The binder covers a largely helical surface of RecX, a regulatory protein from Oceanospirillum, where arginines and lysines are interspersed with aromatic side chains. The design is an acid-rich minibinder of 63 residues, made of an N-terminal loop and two helices.

Target sequence: MAAKKLTTESEIFQAAIDLLSRRDYAAGELKQKLLAKTGPAEAESSEGDGFDEPVEPQVSPRELIERVIIRVQEAGYQSDERYIEMLVRARKERGYGPQFIAQYLQQYKLDSLLVEEYIDSRDPEWKEYALRQLEKKYRQPSDDFKERQKQQRHLYQRGFNSDQIRWAMSRFDEDTI

Starting binder sequence: DEEDEEDEDFEITLSDLEFIFSFFVEALEAFANGEEDPEETFLDLEAARDNFLDALREYIEQQ

Folding the sequences together gives this model.
Amino acid sequence: MAAKKLTTESEIFQAAIDLLSRRDYAAGELKQKLLAKTGPAEAESSEGDGFDEPVEPQVSPRELIERVIIRVQEAGYQSDERYIEMLVRARKERGYGPQFIAQYLQQYKLDSLLVEEYIDSRDPEWKEYALRQLEKKYRQPSDDFKERQKQQRHLYQRGFNSDQIRWAMSRFDEDTI
Amino acid sequence: DEEDEEDEDFEITLSDLEFIFSFFVEALEAFANGEEDPEETFLDLEAARDNFLDALREYIEQQ
């Protein structure tokens, strides 16, 4: 029994709802997942069994998916904004800084103005997240110059900026140097 | 209790690993090209490697 491909707008819509019930998705990611689940309409669509509508084979799978994406967006089930808010929160909690998260979100072709509404690198909270990442990864500060340089570069690779790194390193060192 | 981790449901994905790995590749290329200070580019490479290994370990632990 081969895996059944989705061929109707109704089936694709239900699959979209099932995916969205688990988590938020960027529209582009959702489209790709739906495309992987859909196939071209087969000839048996003209057999007259269980048709809700007349046979209409002229609508491509990609066009059906676009219609579904519009429907879930208009119904409020899918929102790029909710996806961005969730992702920023989740990656910030995992010790990633604003530059990393912004660049990561660009891979999904998300609107940069929308992303900037949720990532303000001047927010002092980022400094606290940088410190938490140091404490999680290294547990204690070091007096060794090379080790301190390594810790700074770790935060840089995590996407924190210079001010955030300097603040976190200062607080991480209990001597407040 | 294994309830859904609301804020933690967004775990490290394969897409995250691929993205983080690209930074490691860029750092490796910078070090190998030798156009910049090799000590600085090696420190960058070491940090990018560690960042990828951290993400990979986390991904494996989620499985």
């Amino acid at each position: 029994m081969a895996a059944k491909k989705l061929t109707t707008e109704s089936e694709i819509f239900q699959a979209a709802i099932d995916l969205l019930s688990r988590r938020d998705y960027a529209a582009g990611e959702l489209k790709q997942k739906l495309l992987a689940k859909t196939g071209p309409a087969e000839a048996e669509s003209s057999e007259g069994d269980g048709f809700d509508e007349p046979v209409e084979p002229q609508v491509s799978p990609r066009e059906l998916i676009e219609r579904v994406i519009i429907r879930v967006q208009e119904a409020g089930y899918q929102s790029d904004e909710r996806y961005i808010e969730m992702l920023v929160r989740a990656r910030k909690e995992r010790g990633y800084g604003p530059q990393f998260i912004a660049q990561y979100l660009q891979q999904y072709k998300l609107d940069s103005l929308l992303v900037e509404e949720y990532i303000d690198s001047r927010d002092p909270e980022w400094k606290e997240y940088a410190l938490r990442q140091l404490e999680k990864k290294y547990r204690q500060p070091s007096d060794d110059f090379k080790e301190r340089q390594k810790q700074q570069r770790h935060l840089y690779q995590r996407g924190f900026n210079s001010d955030q790194i300097r603040w976190a390193m200062s607080r991480f060192d209990e001597d407040t140097i | 209790d294994e309830e859904d981790e609301e804020d933690e449901d967004f775990e490290i994905t394969l897409s995250d690993l691929e993205f983080i790995f690209s930074f490691f590749v860029e750092a490796l290329e910078a070090f190998a090209n030798g156009e910049e200070d090799p000590e600085e580019t090696f420190l960058d490479l070491e940090a990018a490697r560690d960042n990828f290994l951290d993400a990979l370990r986390e991904y494996i632990e989620q499985q």

In the starting model, the binder's loop lies near target residues Met86 to Arg94, its first helix rests against the target's Phe100 and Tyr104, and its second helix runs past the target's Lys137, Arg153 and Arg158. Every structure and outcome here is a computed prediction, not a laboratory measurement. Each step mutates the incumbent, meaning the best design so far, and is judged against it.

## Step 1: D44H

D44H is predicted to be neutral, so the incumbent stays. Asp44, in the binder's second helix, forms a salt bridge with target Arg153, whereas histidine simply rests against that arginine. The charge pair seems dispensable, at least when another contact replaces it.

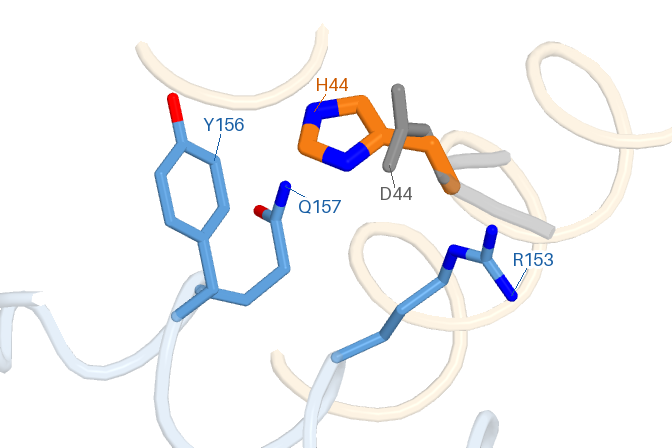
D44H beside target Arg153, Tyr156 and Gln157, with the old side chain in gray, the new one in orange and target residues in blue. These views use one predicted model apiece and draw its polar contacts as dashes; the description keeps to bonds found in a majority of the models.

## Step 2: E11N and E40I

With E11N and E40I, the design ranks about level with the incumbent and is not kept. In the binder's loop, Glu11 only grazes target Arg91 and Arg94, while Asn11 makes a backbone hydrogen bond to Arg91. In the second helix, Ile40 gives up the glutamate's salt bridge to target Arg153 and just brushes Gln149. Binder Ser15 and Leu43 gain contacts with target Gln107 and Lys150, respectively, so gains and losses may cancel.

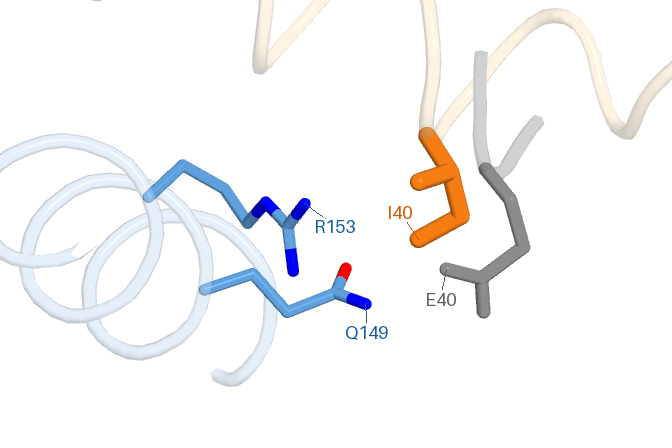
E40I with target Gln149 and Arg153.

## Step 3: D7E and D50V

The modelled interface deteriorates with D7E and D50V. Binder Asp7 pairs from the loop with target Arg89, and Asp50, in the second helix, sits at the fringe of target Lys137 and Lys150. The variant cannot be placed reliably. Removing an acid near lysines is a plausible cause, but the longer side chain at position 7 could also contribute.

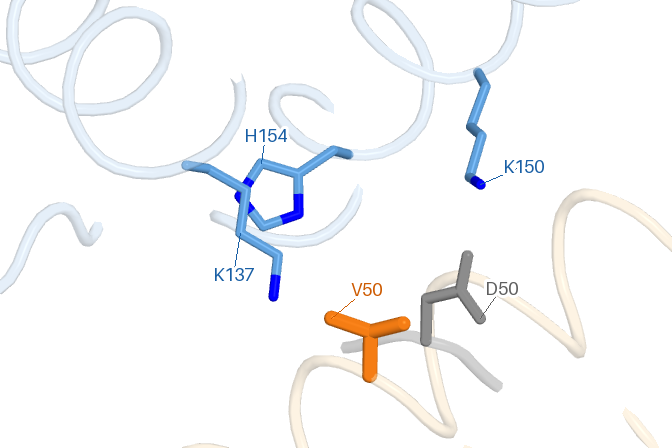
D50V with target Lys137, Lys150 and His154.

## Step 4: D54W

D54W ranks far lower. Asp54, in the binder's second helix, makes a salt bridge to target Lys137, and with tryptophan there the model finds no convincing arrangement of the complex. Lost charge and added bulk are both possible reasons.

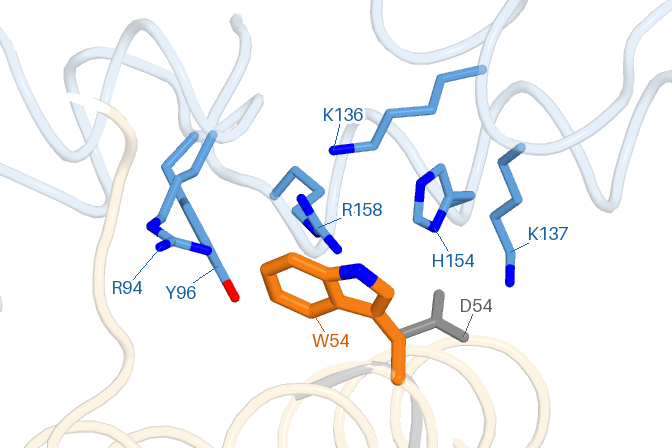
D54W laid onto the earlier design's pose, among target Arg94, Tyr96, Lys137, His154 and Arg158.

## Step 5: D16N and N51W

Together, D16N and N51W are predicted to be strongly deleterious. Asp16, in the binder's first helix, forms a salt bridge with target Arg91 and lies against Tyr104, to which it hydrogen-bonds. Asn51, in the second helix, hydrogen-bonds to target Arg158. One mutation removes a charge and the other puts a large ring in a polar site; either could explain why the binding mode becomes uncertain.

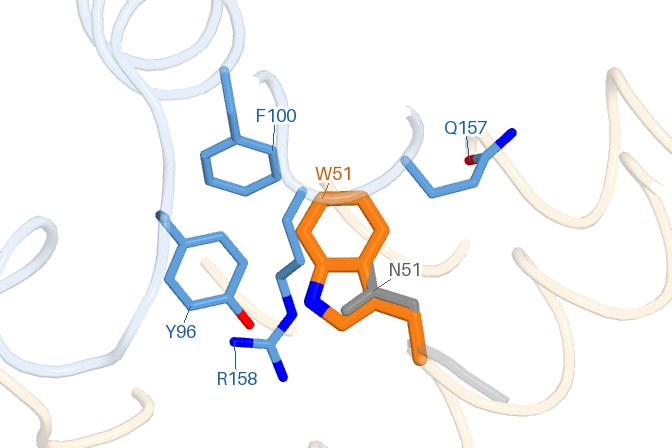
N51W laid onto the earlier design's pose, near target Tyr96, Phe100, Gln157 and Arg158.

## Step 6: I20N and D44E

I20N with D44E leaves predicted affinity essentially unchanged. In the binder's first helix, Asn20 touches target Phe100 as isoleucine does. Glu44 lies against target Tyr156 instead of pairing with Arg153, again suggesting that this bridge is optional. The contact of binder Phe10 with target Arg23 also disappears, as does the hydrogen bond from binder Asp16 to target Tyr104, without evident net cost.

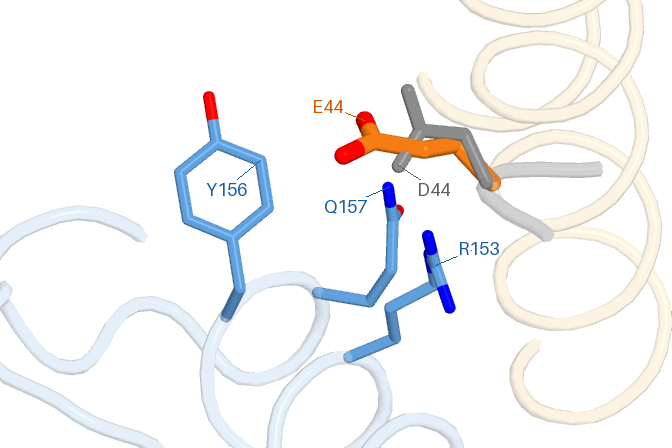
D44E with target Arg153, Tyr156 and Gln157.

## Step 7: N51K and A55V

Predicted affinity is much lower with N51K and A55V, both in the binder's second helix. Asn51 hydrogen-bonds to target Arg158 and Ala55 skims target Tyr96, but the variant yields no trustworthy complex. Lysine may be repelled by the arginine, and valine may crowd the tyrosine or suit the helix less well. The step cannot separate these effects.

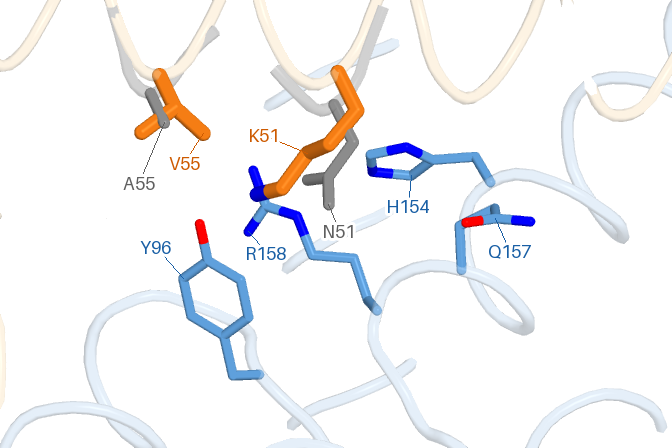
N51K and A55V laid onto the earlier design's pose, with target Tyr96, His154, Gln157 and Arg158.

## Step 8: F10W and D50W

F10W and D50W make the modelled interface deteriorate sharply. The binder's loop residue Phe10 nestles among target Arg23, Tyr83, Met86, Leu87 and Ala90, and the tryptophan variant has no well-defined placement. The larger ring may not fit there. However, this is also another setback involving the loss of binder Asp50, whose charge could matter more than its slight contacts suggest.

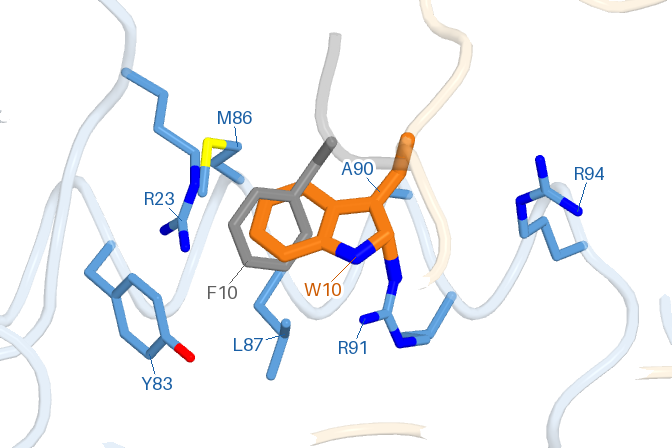
F10W with target Arg23, Tyr83, Met86, Leu87 and Ala90.

## Step 9: D54N

D54N ranks far below the incumbent. Asparagine is nearly the same size as the binder's aspartate but cannot form its salt bridge with target Lys137, and the model no longer settles on a complex. This points to charge, since bulk cannot explain both this result and that of tryptophan.

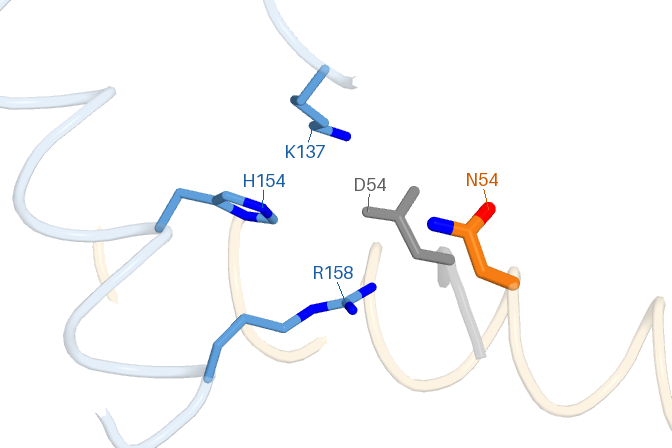
D54N with target Lys137, His154 and Arg158.

## Step 10: N51D

N51D makes no appreciable difference to the ranking. Binder Asp51 turns the hydrogen bond with target Arg158 into a salt bridge and also hydrogen-bonds to His154, while binder Phe10 trades target Arg23 for Arg89. A small acid suits this basic site, but the added charge pair brings no predicted advantage, and the incumbent keeps asparagine.

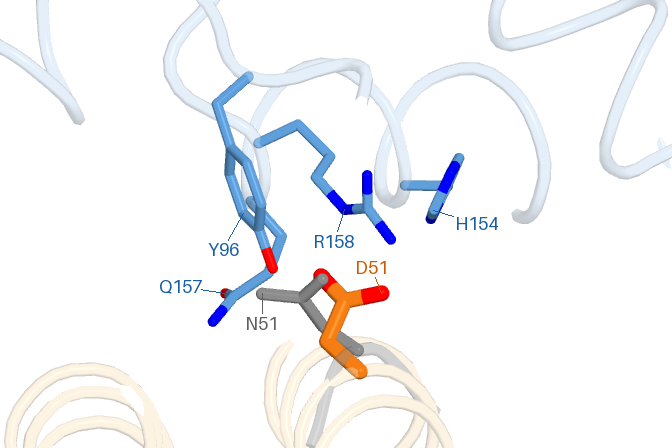
N51D with target Tyr96, His154, Gln157 and Arg158.

## Step 11: L43V

L43V is predicted to be deleterious. Leu43, in the binder's second helix, leans on target Gln149 and Arg153, whose long side chains offer some nonpolar surface. With valine, the binder's position is uncertain. The shorter, beta-branched residue may fail to reach that surface, and it is also less favorable in a helix.

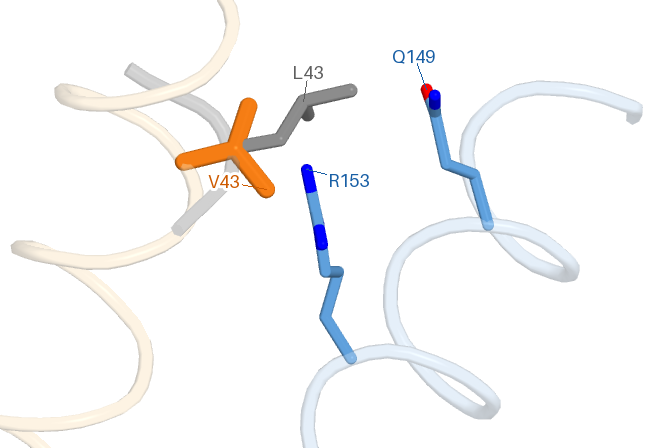
L43V with target Gln149 and Arg153.

## Step 12: I20V

The modelled interface holds steady with I20V, which is not adopted. Binder Val20 keeps isoleucine's contact with target Phe100, and binder Phe10 exchanges target Arg23 for Arg89 and Glu93. Along with the earlier asparagine, this suggests that position 20 tolerates some variation in size and polarity.

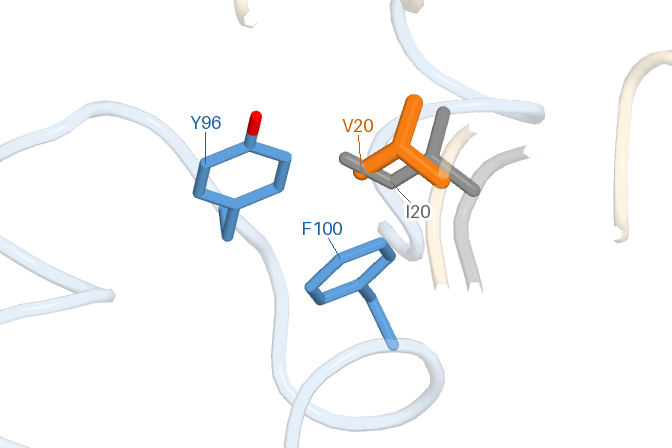
I20V with target Tyr96 and Phe100.

## Step 13: D54A

For D54A, predicted affinity is far lower. Alanine removes the binder carboxylate that pairs with target Lys137, and no dependable complex emerges. Since alanine is small and favors helices, the missing acid is a likelier cause than crowding or a weakened helix.

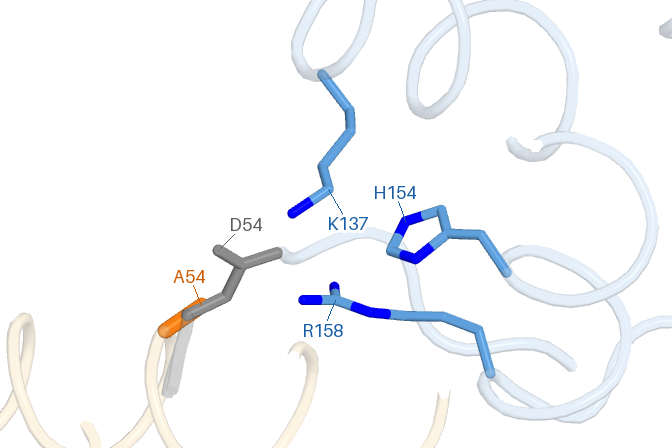
D54A with target Lys137, His154 and Arg158.

## Step 14: D54H

D54H is predicted to be highly deleterious. Histidine can hydrogen-bond but offers target Lys137 no negative charge, and the binder again lacks a clear placement. Large, small and polar replacements all fare badly at binder position 54, and what they share is the loss of the carboxylate.

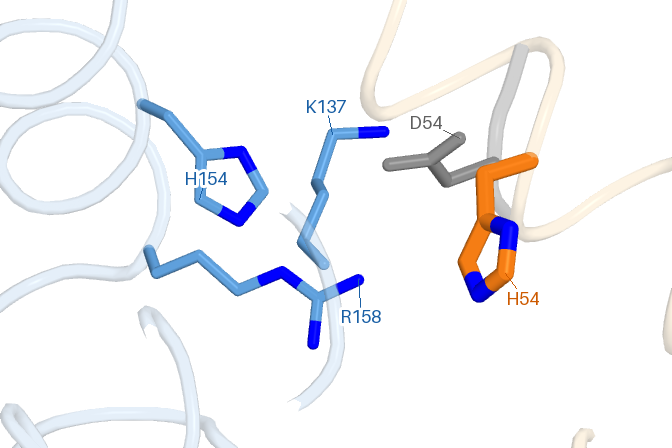
D54H with target Lys137, His154 and Arg158.

## Step 15: E58D

E58D ranks higher and becomes the incumbent. Near the end of the binder's second helix, aspartate preserves the glutamate's salt bridge to target Arg94, and binder Asn51 gains a hydrogen bond to the backbone of target Gln157. The shorter side chain may let the helix sit more snugly while keeping its charge partner.

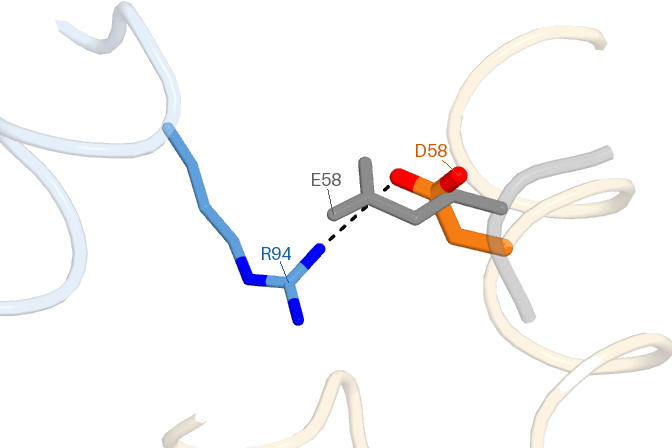
E58D with target Arg94.

## Step 16: D4Q and F23L

The modelled interface improves with D4Q and F23L, and both are carried forward. Position 4, in the binder's loop, has no persistent target contact before or after. In the first helix, Phe23 touches target Phe100 and Gln103, whereas Leu23 keeps only Phe100. Leucine might fit more comfortably, but the contacts do not explain the gain, and neither mutation is tested alone.

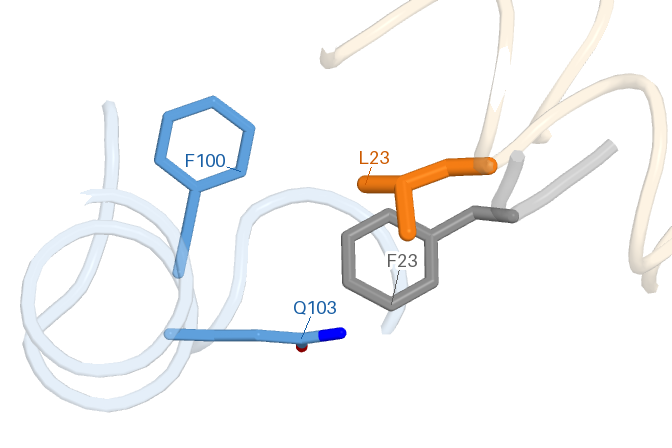
F23L with target Phe100 and Gln103.

## Step 17: A48G

A48G lowers predicted affinity and is discarded. Position 48, in the binder's second helix, only grazes target Gln157 as either residue, though the distant hydrogen bond between binder Asp16 and target Tyr104 is lost. That bond also disappears in the neutral step 6, so glycine's tendency to loosen a helix may be the better explanation.

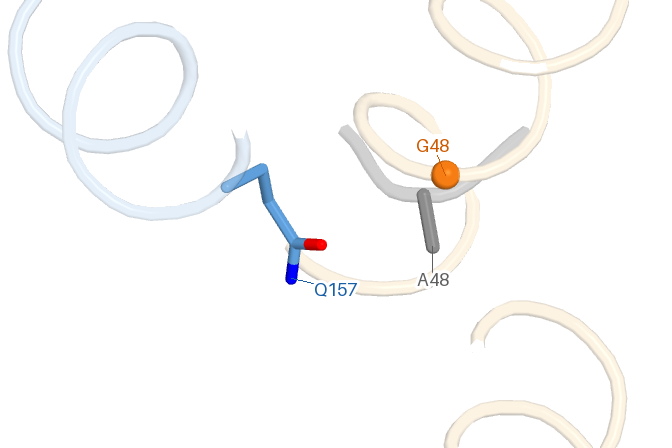
A48G with target Gln157.

## Step 18: D16E and E40I

D16E combined with E40I is predicted to be beneficial, giving a new incumbent. Binder Glu16 retains the salt bridge to target Arg91 and lies along both Arg91 and Tyr104, without the aspartate's hydrogen bond to the tyrosine. Ile40 drops the salt bridge to target Arg153, and neighboring binder Leu43 gains contact with target Lys150. Binder Ala47 and Gln62 lose their links to target Arg153 and Arg94, respectively. The longer acid may fit better, but although E40I is part of a neutral pair in step 2, neither mutation can be credited alone.

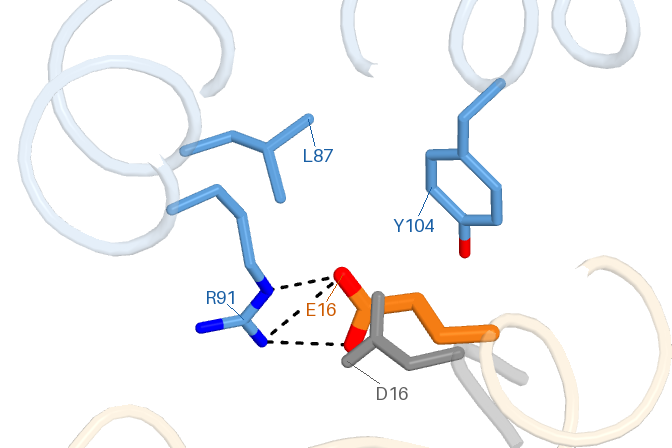
D16E with target Leu87, Arg91 and Tyr104.

## Step 19: F10E

F10E ranks about the same as the incumbent, which stays. Binder Phe10 now contacts target Arg23, Met86, Leu87, Ala90 and Arg91, with backbone hydrogen bonds to Arg91 and Arg94; glutamate keeps only the bond to Arg94. Binder Asp9 and Ile40 gain contacts with target Met86 and Arg153, respectively, perhaps compensating. Binder Asp54 also loses its bridge to target Lys137, so the need for that acid may reflect the wider basic patch more than this particular pairing.

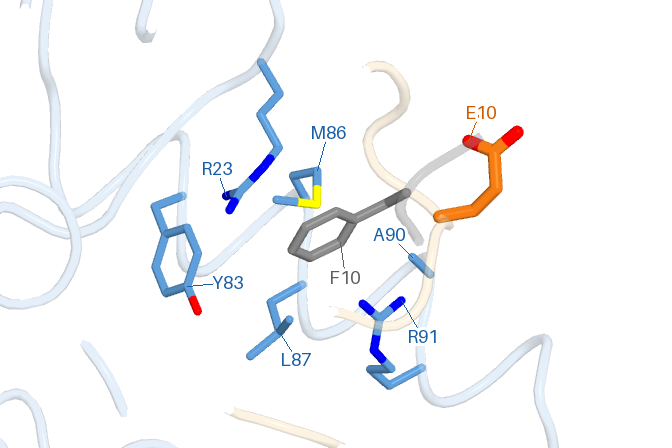
F10E with target Arg23, Tyr83, Met86, Leu87, Ala90 and Arg91.

## The final design

The best design overall comes from step 18 and carries D4Q, D16E, F23L, E40I and E58D. It ranks far higher than the start, and its interface is predicted with confidence.

Final binder sequence: DEEQEEDEDFEITLSELEFIFSLFVEALEAFANGEEDPEITFLDLEAARDNFLDALRDYIEQQ

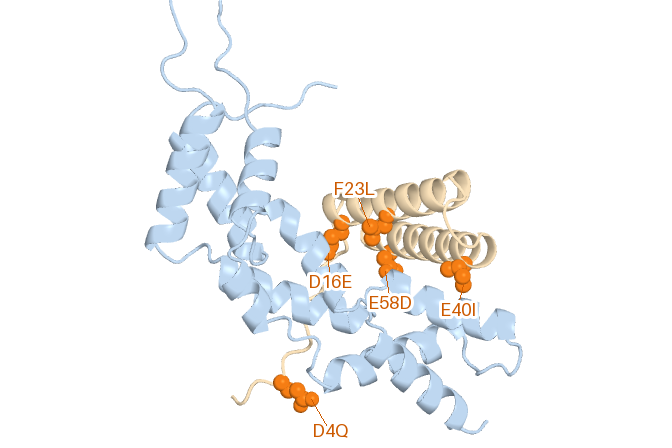
The whole final complex, with the target in pale blue, the binder in pale orange and side chains that differ from the start as orange spheres.

## What the target wants

The predictions favor well-placed acids facing the target's basic residues. The clearest case is binder Asp54, which pairs with target Lys137 and Arg158 in the final model. Binder Asp50 also pairs with Lys137, though it is never mutated alone. Aspartate is preferred to glutamate at binder position 58, opposite target Arg94, and the best design has Glu16 opposite target Arg91. Binder position 51 accepts asparagine or aspartate, while the salt bridges from positions 40 and 44 to target Arg153 appear optional.

Nonpolar contacts complete the modelled interface. Binder Leu43 lies against target Gln149, Lys150 and Arg153, and binder Phe19, Ile20 and Leu23 gather around target Phe100. Of these, position 20 tolerates smaller residues and Phe19 is untested. Binder Phe10 is replaceable despite its extensive contacts.

The predictions argue against removing the binder's charge at position 54, shortening Leu43 to valine or putting glycine at position 48. On the weaker evidence of paired mutations, they also disfavor hydrophobic residues at position 50 and tryptophan or lysine at position 51.